# Antibody replacements against a DUF5666 protein

The target is a DUF5666 domain-containing protein from a Deltaproteobacteria bacterium.

Target sequence: MNLKRTIGTALLALTLVPAYVAAAEDMELKATVVSKGEKEIKVKTKDDEKTILVGSKTKGLENAKEGSKVTIKYTEKEGQLRATEINPR

Starting Fv, numbered sequentially along each chain: VH: EVQLVESGGGLVQPGGSLRLSCAASGFTFSDLAMNWVRQAPGKGLEWVSYIINSGSSTYYADSVKGRFTISRDNAKNSLYLQMNSLRAEDTAVYYCARLPFGFGVVDISENDYYWGQGTLVTVSS VL: DIVMTQSPLSLPVTPGEPASISCRSSQSLLDSDGNNYLDWYLQKPGQSPQLLIYLGSNRASGVPDRFSGSGSGTDFTLKISRVEAEDVGVYYCMQNWEWITFGQGTRLEIK

Predicted structure:
Amino acid sequence: MNLKRTIGTALLALTLVPAYVAAAEDMELKATVVSKGEKEIKVKTKDDEKTILVGSKTKGLENAKEGSKVTIKYTEKEGQLRATEINPR
Amino acid sequence: EVQLVESGGGLVQPGGSLRLSCAASGFTFSDLAMNWVRQAPGKGLEWVSYIINSGSSTYYADSVKGRFTISRDNAKNSLYLQMNSLRAEDTAVYYCARLPFGFGVVDISENDYYWGQGTLVTVSS
Amino acid sequence: DIVMTQSPLSLPVTPGEPASISCRSSQSLLDSDGNNYLDWYLQKPGQSPQLLIYLGSNRASGVPDRFSGSGSGTDFTLKISRVEAEDVGVYYCMQNWEWITFGQGTRLEIK
């Protein structure tokens, strides 16, 4: 749990956890929502389609409607992408 | 040097079928989504179809939906367009093209734009 | 579908004079990052289309600086500051914000 990198920005911290990966926490993509399921969305990107996990902690999940153009902030863990925030674009 | 070379054009009667091929070289074909664009003689450009890098998702203009099928073989660096139930209005030069396609496009540069030389399809009695 | 409308459709120009081509889209092509998803092409006689301008205003390598793209949202302009004989052909705008659609083309001719 505690992540190191030089960007001491993950300082919210009273304590407890994670870390780490400043690049992973800052990742963004632009996409169009192809479909939305209960725990995931399928989105179209530049050359590909991706499945991105969503949940109750995803800010702006209401913006992920089929056909919507969005900017998605996400992290990657174990090859899985997880949305932290979904904004209209 | 990037090259896109179309083949398979020719004369076909209405209601017939034709399969176009596009041989790609000079880039990693399997990383990139691809398009077909056509141009009827003396007319403007019309986007026809798009396929993502893996080949698992495809998109079509309404004018060809249900009649044309885009596919790719990444092992052979090849893009295809199967054209069925051909009509006179399908007469055109068909271009294989790498172009940005309007979903989630980021980091567009001039390197996202390549056109082949085209292959002529004539649908006539 | 986003409809792209060019004007004029025919553009006779005296060599050495400026030319201006308008392209209007039925929906905004402007992203929240400030990019406009609008390209310009030239198709010279007997050739495939060639990229002139991408993302509204970026000139492709090898394109002379007499070509410039401007505009934002729904209204875009391609300008040629001094037309040369090699500029003859059909100019197309293309949007790639949602799928791909082209304008009808503007045929530029030397008069």

Every structure and binding verdict here is computed, not measured.

## Round 1: heavy His50 and Asp111

With histidine in place of heavy Tyr50 and aspartate in place of heavy Asn111, the variant is expected to bind more strongly than the starting design. In CDR-H2, the tyrosine hydrogen-bonds to target Lys44 and the Lys46 backbone, whereas histidine only grazes Lys44. Position 111 has no lasting contact either way. Heavy Phe103 gains packing against target Lys69 and Arg89, so the benefit may be indirect. This becomes the current lead.

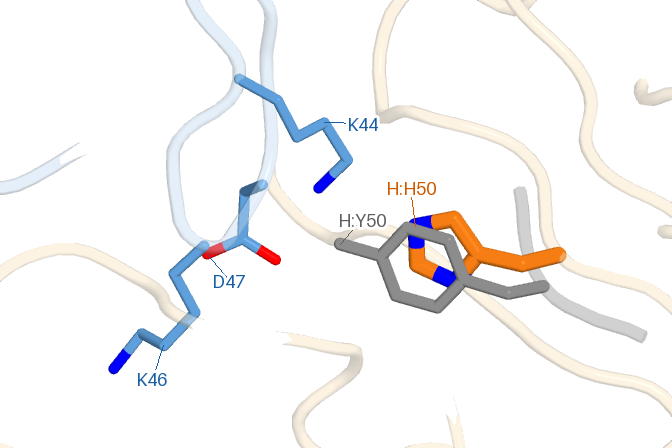
Histidine (orange) in place of heavy Tyr50 (gray), with target Lys44, Lys46 and Asp47 in blue. These views use one predicted model apiece and draw its polar contacts as dashes; the text goes by what most predictions agree on, which may be fewer bonds.

## Round 2: heavy Asn32 and Leu104

My read on asparagine in place of heavy Leu32 and leucine in place of heavy Gly104 is a large predicted loss of affinity. Leu32 brushes target Asp47, and Gly104 lies near target Lys30, Thr45 and Lys46. A side chain at 104 might crowd CDR-H3, but the variant has no reliable pose to check.

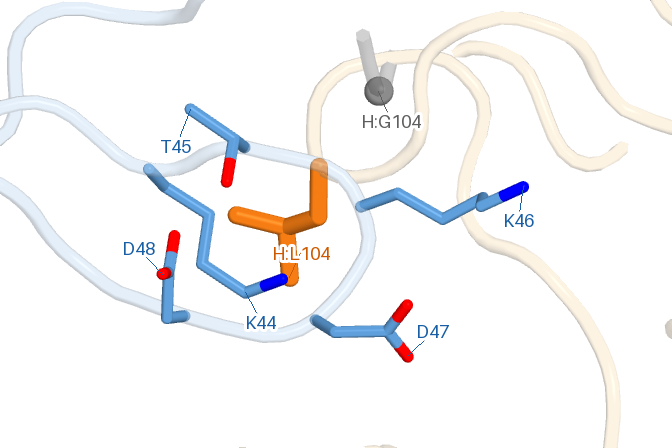
Leucine in place of heavy Gly104, overlaid on the earlier pose beside target Lys44 through Asp48.

## Round 3: heavy Tyr50, light Phe97 and Met98

Tyrosine in place of heavy His50, phenylalanine in place of light Trp97 and methionine in place of light Glu98 sharply reduce predicted binding. Tyrosine does not recover its earlier hydrogen bonds. In CDR-L3, the smaller ring keeps target Lys69 but loses Arg89, and neutral methionine gives up glutamate's salt bridge to Lys69.

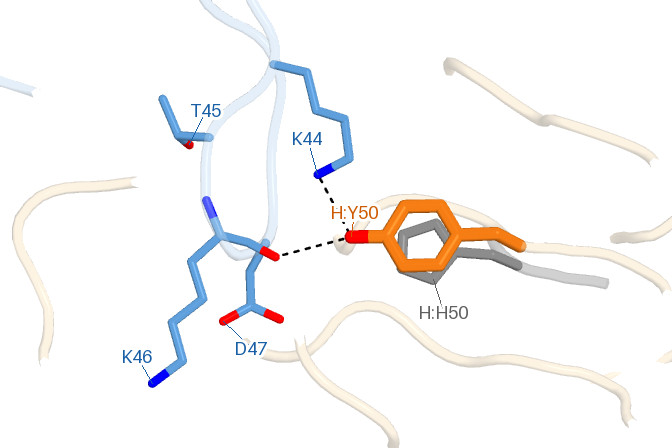
Tyrosine in place of heavy His50, with target Lys44 through Asp47.

## Round 4: heavy Gly99 and Thr101

Per the model, glycine in place of heavy Leu99 and threonine in place of heavy Phe101 probably enhance recognition. Phe101 only skims target Lys44, while threonine packs against Lys46. Position 99 stays off the target.

CDR-H3 seems to resettle: heavy Phe103 gains a backbone hydrogen bond to target Thr32, and heavy Val105 meets target Lys30. Heavy Arg98 loses its salt bridge to target Asp47 but escapes the like charge of Lys46. Both replacements join the current lead.

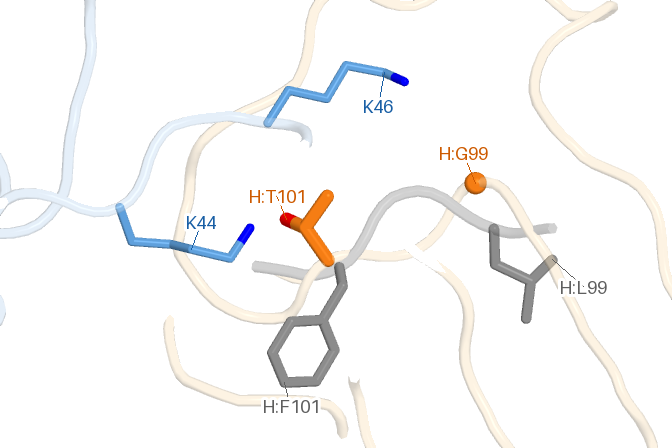
Threonine in place of heavy Phe101 and glycine in place of heavy Leu99, with target Lys44 and Lys46.

## Round 5: heavy Arg105, light Lys30 and Phe37

With arginine in place of heavy Val105, lysine in place of light Leu30 and phenylalanine in place of light Tyr37, expected binding is much weaker than the current lead's. Arginine loses valine's packing against target Lys30 and Ala31. Phenylalanine lacks the hydroxyl that bonds to target Arg89, and the new lysine finds no partner. Added positive charge probably suits this basic patch poorly.

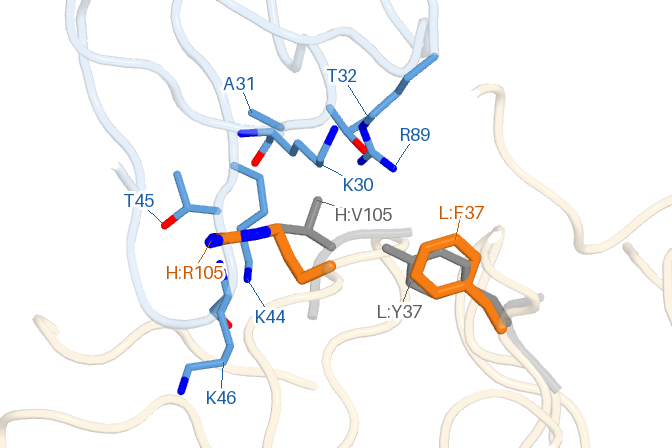
Arginine in place of heavy Val105 and phenylalanine in place of light Tyr37, with target Lys30, Ala31, Lys46 and Arg89.

## Round 6: heavy Tyr53, Met103 and Glu112

For the heavy chain's tyrosine in place of Asn53, methionine in place of Phe103 and glutamate in place of Asp112, I read a large predicted affinity loss. The contacts hardly explain it. Positions 53 and 103 keep their partners, and glutamate retains the salt bridge to target Lys46, though not the packing.

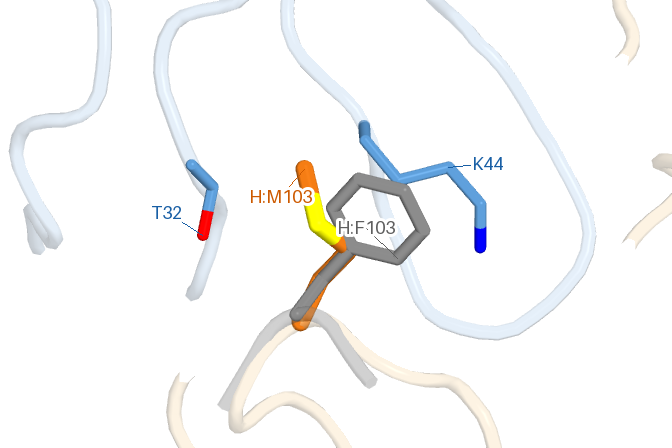
Methionine in place of heavy Phe103, with target Thr32 and Lys44.

## Round 7: light Gln30 and Tyr33

Glutamine in place of light Leu30 and tyrosine in place of light Asp33 reduce modelled binding. Glutamine makes no lasting contact, and tyrosine trades a salt bridge with target Lys30 for packing against Arg89. Light Asp31 also loses its bridges to those residues, suggesting that charge pairing matters in CDR-L1.

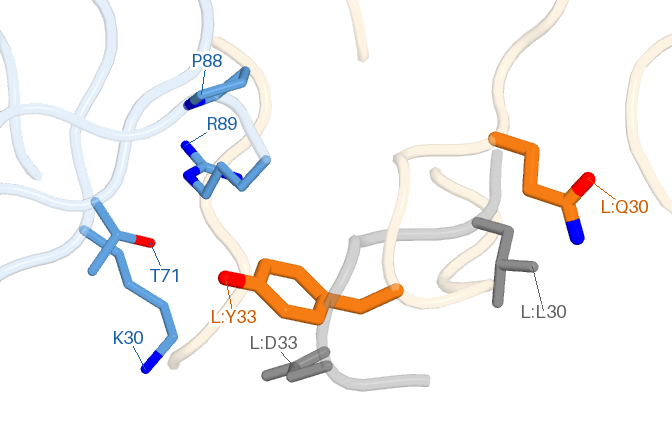
Tyrosine in place of light Asp33 and glutamine in place of light Leu30, with target Lys30 and Arg89.

## Round 8: heavy Thr52 and Leu101

Per the model, threonine in place of heavy Ile52 and leucine in place of heavy Thr101 probably impair recognition severely. Isoleucine spans target Lys44, Asp48 and Glu49, and the shorter threonine misses Glu49. Leucine loses the packing against target Lys46. Since phenylalanine also engages little at 101, that site may prefer something small.

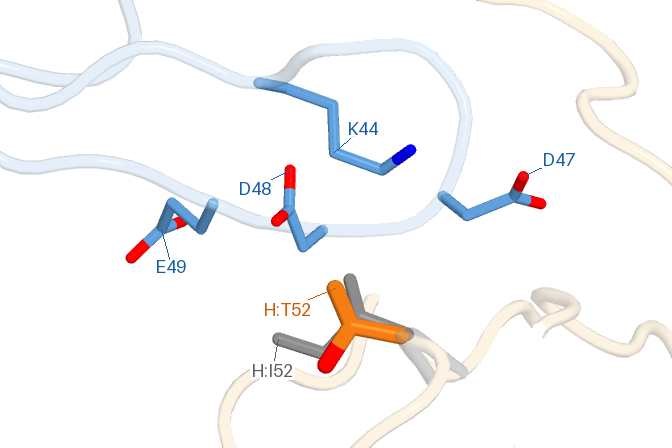
Threonine in place of heavy Ile52, with target Lys44, Asp48 and Glu49.

## Round 9: heavy Asn33 and light Gln97

The variant with asparagine in place of heavy Ala33 and glutamine in place of light Trp97 is expected to bind far more weakly. Alanine sits against target Asp47, and tryptophan covers target Lys69 and Arg89. Crowding at one site and lost surface at the other are plausible, but the pose is too uncertain to say.

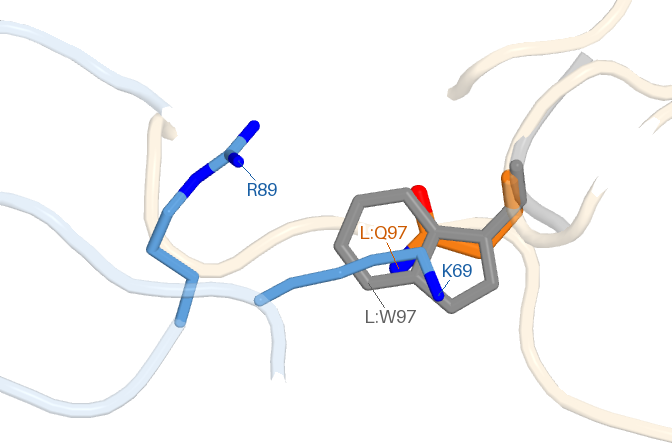
Glutamine in place of light Trp97, overlaid on the earlier pose beside target Lys69 and Arg89.

## Round 10: heavy Arg57 and light Phe30

My read on arginine in place of heavy Ser57 and phenylalanine in place of light Leu30 is a predicted loss of affinity. Arginine turns serine's hydrogen bond with target Glu49 into a salt bridge, but heavy Ile52 and Tyr59 lose their hold on that glutamate. Phenylalanine adds no lasting contact. The new charge pair may cost more than it brings.

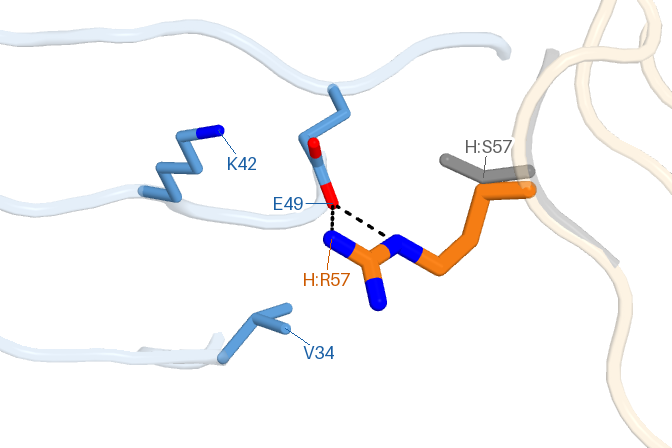
Arginine in place of heavy Ser57, with target Val34, Lys42 and Glu49.

## Round 11: light Asp97 and Val98

Aspartate in place of light Trp97 and valine in place of light Glu98 greatly reduce computed binding. Aspartate forms a salt bridge with target Lys69 but loses tryptophan's backbone hydrogen bond there and its packing against Arg89. Valine loses glutamate's faint touch on Lys69, and the pose shifts.

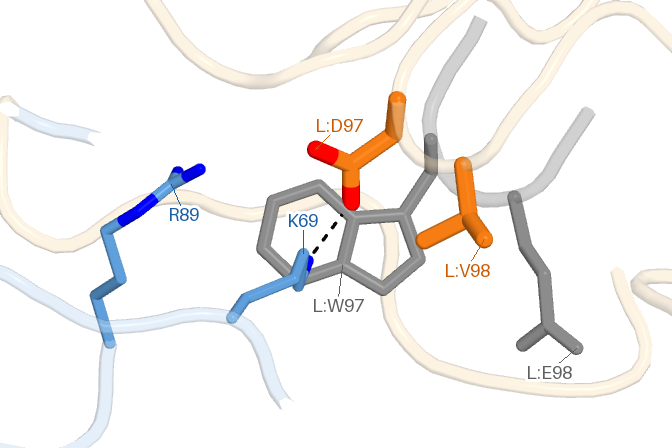
Aspartate in place of light Trp97 and valine in place of light Glu98, with target Lys69 and Arg89.

## Round 12: heavy Pro107 and light Asp97

The model suggests that proline in place of heavy Asp107 and aspartate in place of light Trp97 badly impair recognition. Asp107 rests against target Lys46, and proline could distort its loop while the tryptophan's packing is also missing. No dependable pose emerges to test this.

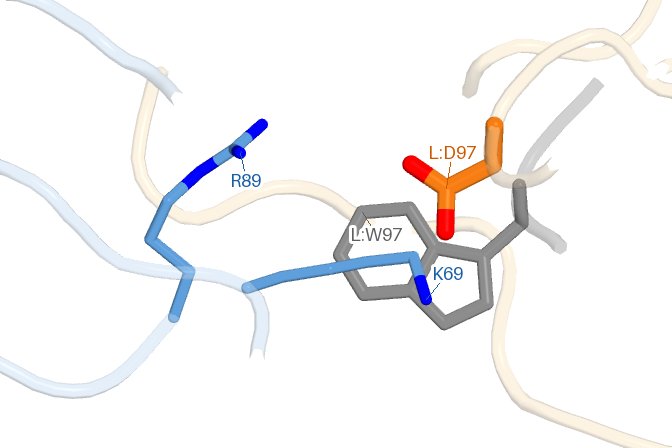
Aspartate in place of light Trp97, overlaid on the earlier pose beside target Lys69 and Arg89.

## Round 13: heavy Leu100 and Asp110, light Gln98

With leucine in place of heavy Pro100, aspartate in place of heavy Glu110 and glutamine in place of light Glu98, expected binding is stronger than the current lead's. Neither heavy position holds the target before or after, and glutamine grazes target Lys69 just as glutamate does. The contacts leave the gain unexplained. All three replacements are carried forward.

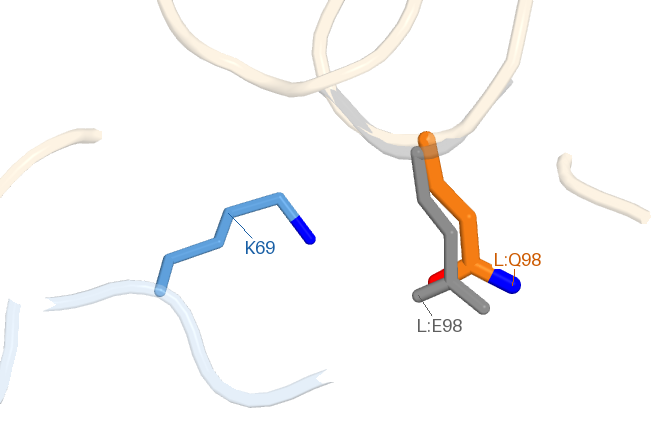
Glutamine in place of light Glu98, with target Lys69.

## Round 14: heavy Thr53 and Pro107, light Ser97

I read threonine in place of heavy Asn53, proline in place of heavy Asp107 and serine in place of light Trp97 as a large predicted affinity loss. Threonine adds a hydrogen bond to target Asp48, while proline loses a slight contact with Lys46. Serine hydrogen-bonds to target Lys69 without tryptophan's packing, and light Ser32 and Tyr37 lose their hydrogen bonds to target Arg89.

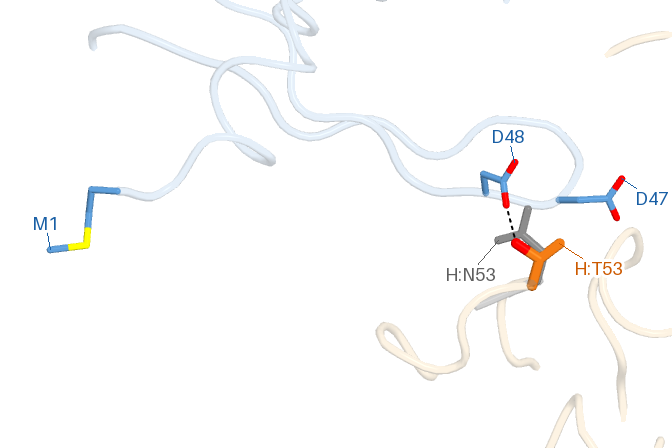
Threonine in place of heavy Asn53, with target Asp47 and Asp48.

## Round 15: heavy Met107, light Tyr31 and Phe33

Methionine in place of heavy Asp107, tyrosine in place of light Asp31 and phenylalanine in place of light Asp33 steeply reduce predicted binding. Asp107 only brushes target Lys46, but the light aspartates pair with target Lys30 and Arg89. Neutral rings cannot supply those salt bridges, a likely cost, though the variant cannot be placed reliably.

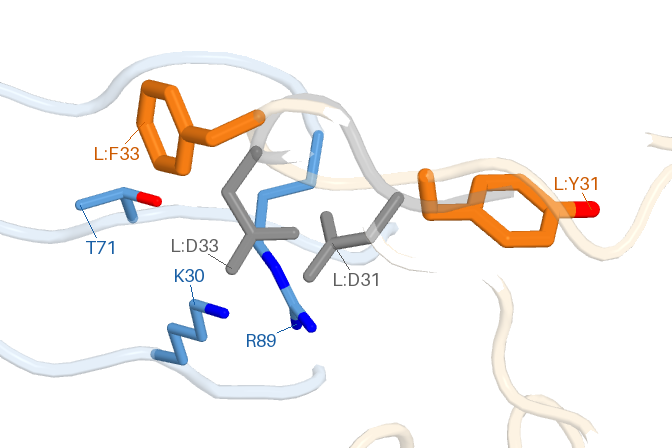
Phenylalanine in place of light Asp33 and tyrosine in place of light Asp31, overlaid on the earlier pose beside target Lys30 and Arg89.

## Round 16: heavy His99 and light Ala33

Per the model, histidine in place of heavy Gly99 and alanine in place of light Asp33 probably impair recognition greatly. Alanine removes a charge partner of target Lys30. Gly99 has no lasting target contact, so histidine might act through loop shape. With the pose uncertain, both explanations are tentative.

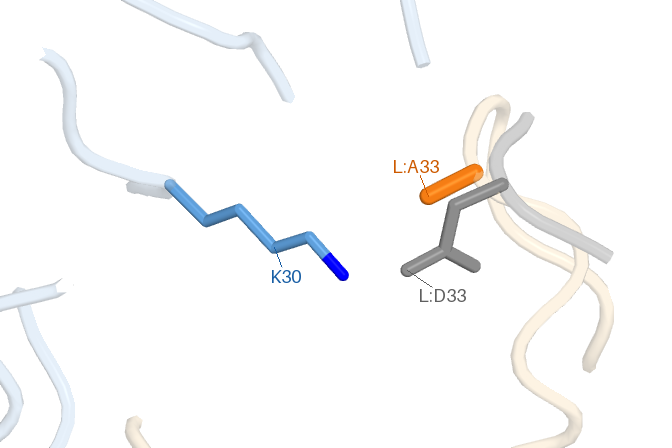
Alanine in place of light Asp33, overlaid on the earlier pose beside target Lys30.

## Round 17: heavy Tyr31 and Phe32, light Ile37

With tyrosine in place of heavy Asp31, phenylalanine in place of heavy Leu32 and isoleucine in place of light Tyr37, expected binding is far weaker. The CDR-H1 rings only skim the target around Asp47, like their predecessors. Isoleucine loses the hydrogen bond to target Arg89, and light Asp31 and Ser32 loosen there too, making this the likelier cause.

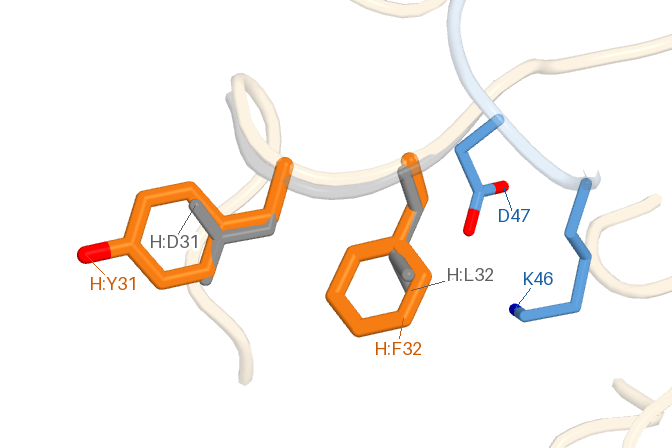
Phenylalanine in place of heavy Leu32 and tyrosine in place of heavy Asp31, with target Lys46 and Asp47.

## The final design

The best design comes from round 13 and is predicted to bind far better than the start, with a confidently modelled interface. It carries heavy His50, Gly99, Leu100, Thr101, Asp110 and Asp111, plus light Gln98.

Final sequence: VH: EVQLVESGGGLVQPGGSLRLSCAASGFTFSDLAMNWVRQAPGKGLEWVSHIINSGSSTYYADSVKGRFTISRDNAKNSLYLQMNSLRAEDTAVYYCARGLTGFGVVDISDDDYYWGQGTLVTVSS VL: DIVMTQSPLSLPVTPGEPASISCRSSQSLLDSDGNNYLDWYLQKPGQSPQLLIYLGSNRASGVPDRFSGSGSGTDFTLKISRVEAEDVGVYYCMQNWQWITFGQGTRLEIK

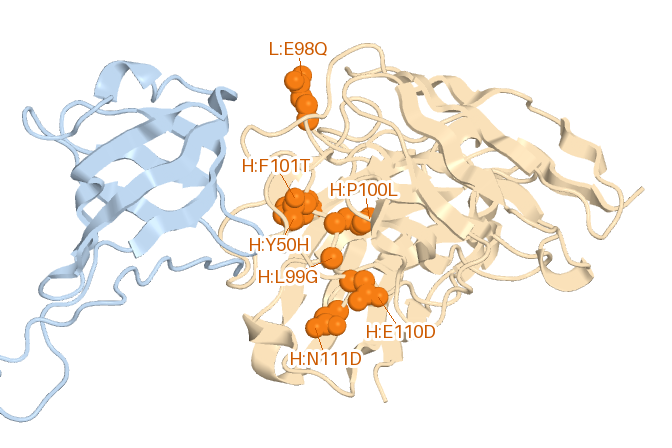
The final complex, with the target pale blue, the binder pale orange and the changed side chains as orange spheres.

## What this target wants

Along target Lys44 to Glu49, the predictions favor close packing and polar pairing from the heavy chain. Small Ala33 and the Asn53 backbone hold target Asp47, His50 and Ile52 cover target Lys44, and Ser57 and Tyr59 offer hydroxyls to target Glu49. Compact Thr101, hydrophobic Val105 and acidic Asp112 surround target Lys46, while Phe103 lies against target Thr32 and Lys44.

Around target Lys30, Lys69 and Arg89, they favor acids at light 31 and 33, tyrosine's hydroxyl at light 37 and tryptophan's broad ring at light 97. They disfavor removing those acids, shrinking that ring, adding positive charge nearby or putting proline at heavy 107.

Because replacements always come in groups, each preference is an inference. The predicted gains come mostly from changing positions with little direct contact, especially in CDR-H3, while keeping the side chains that grip the basic patch.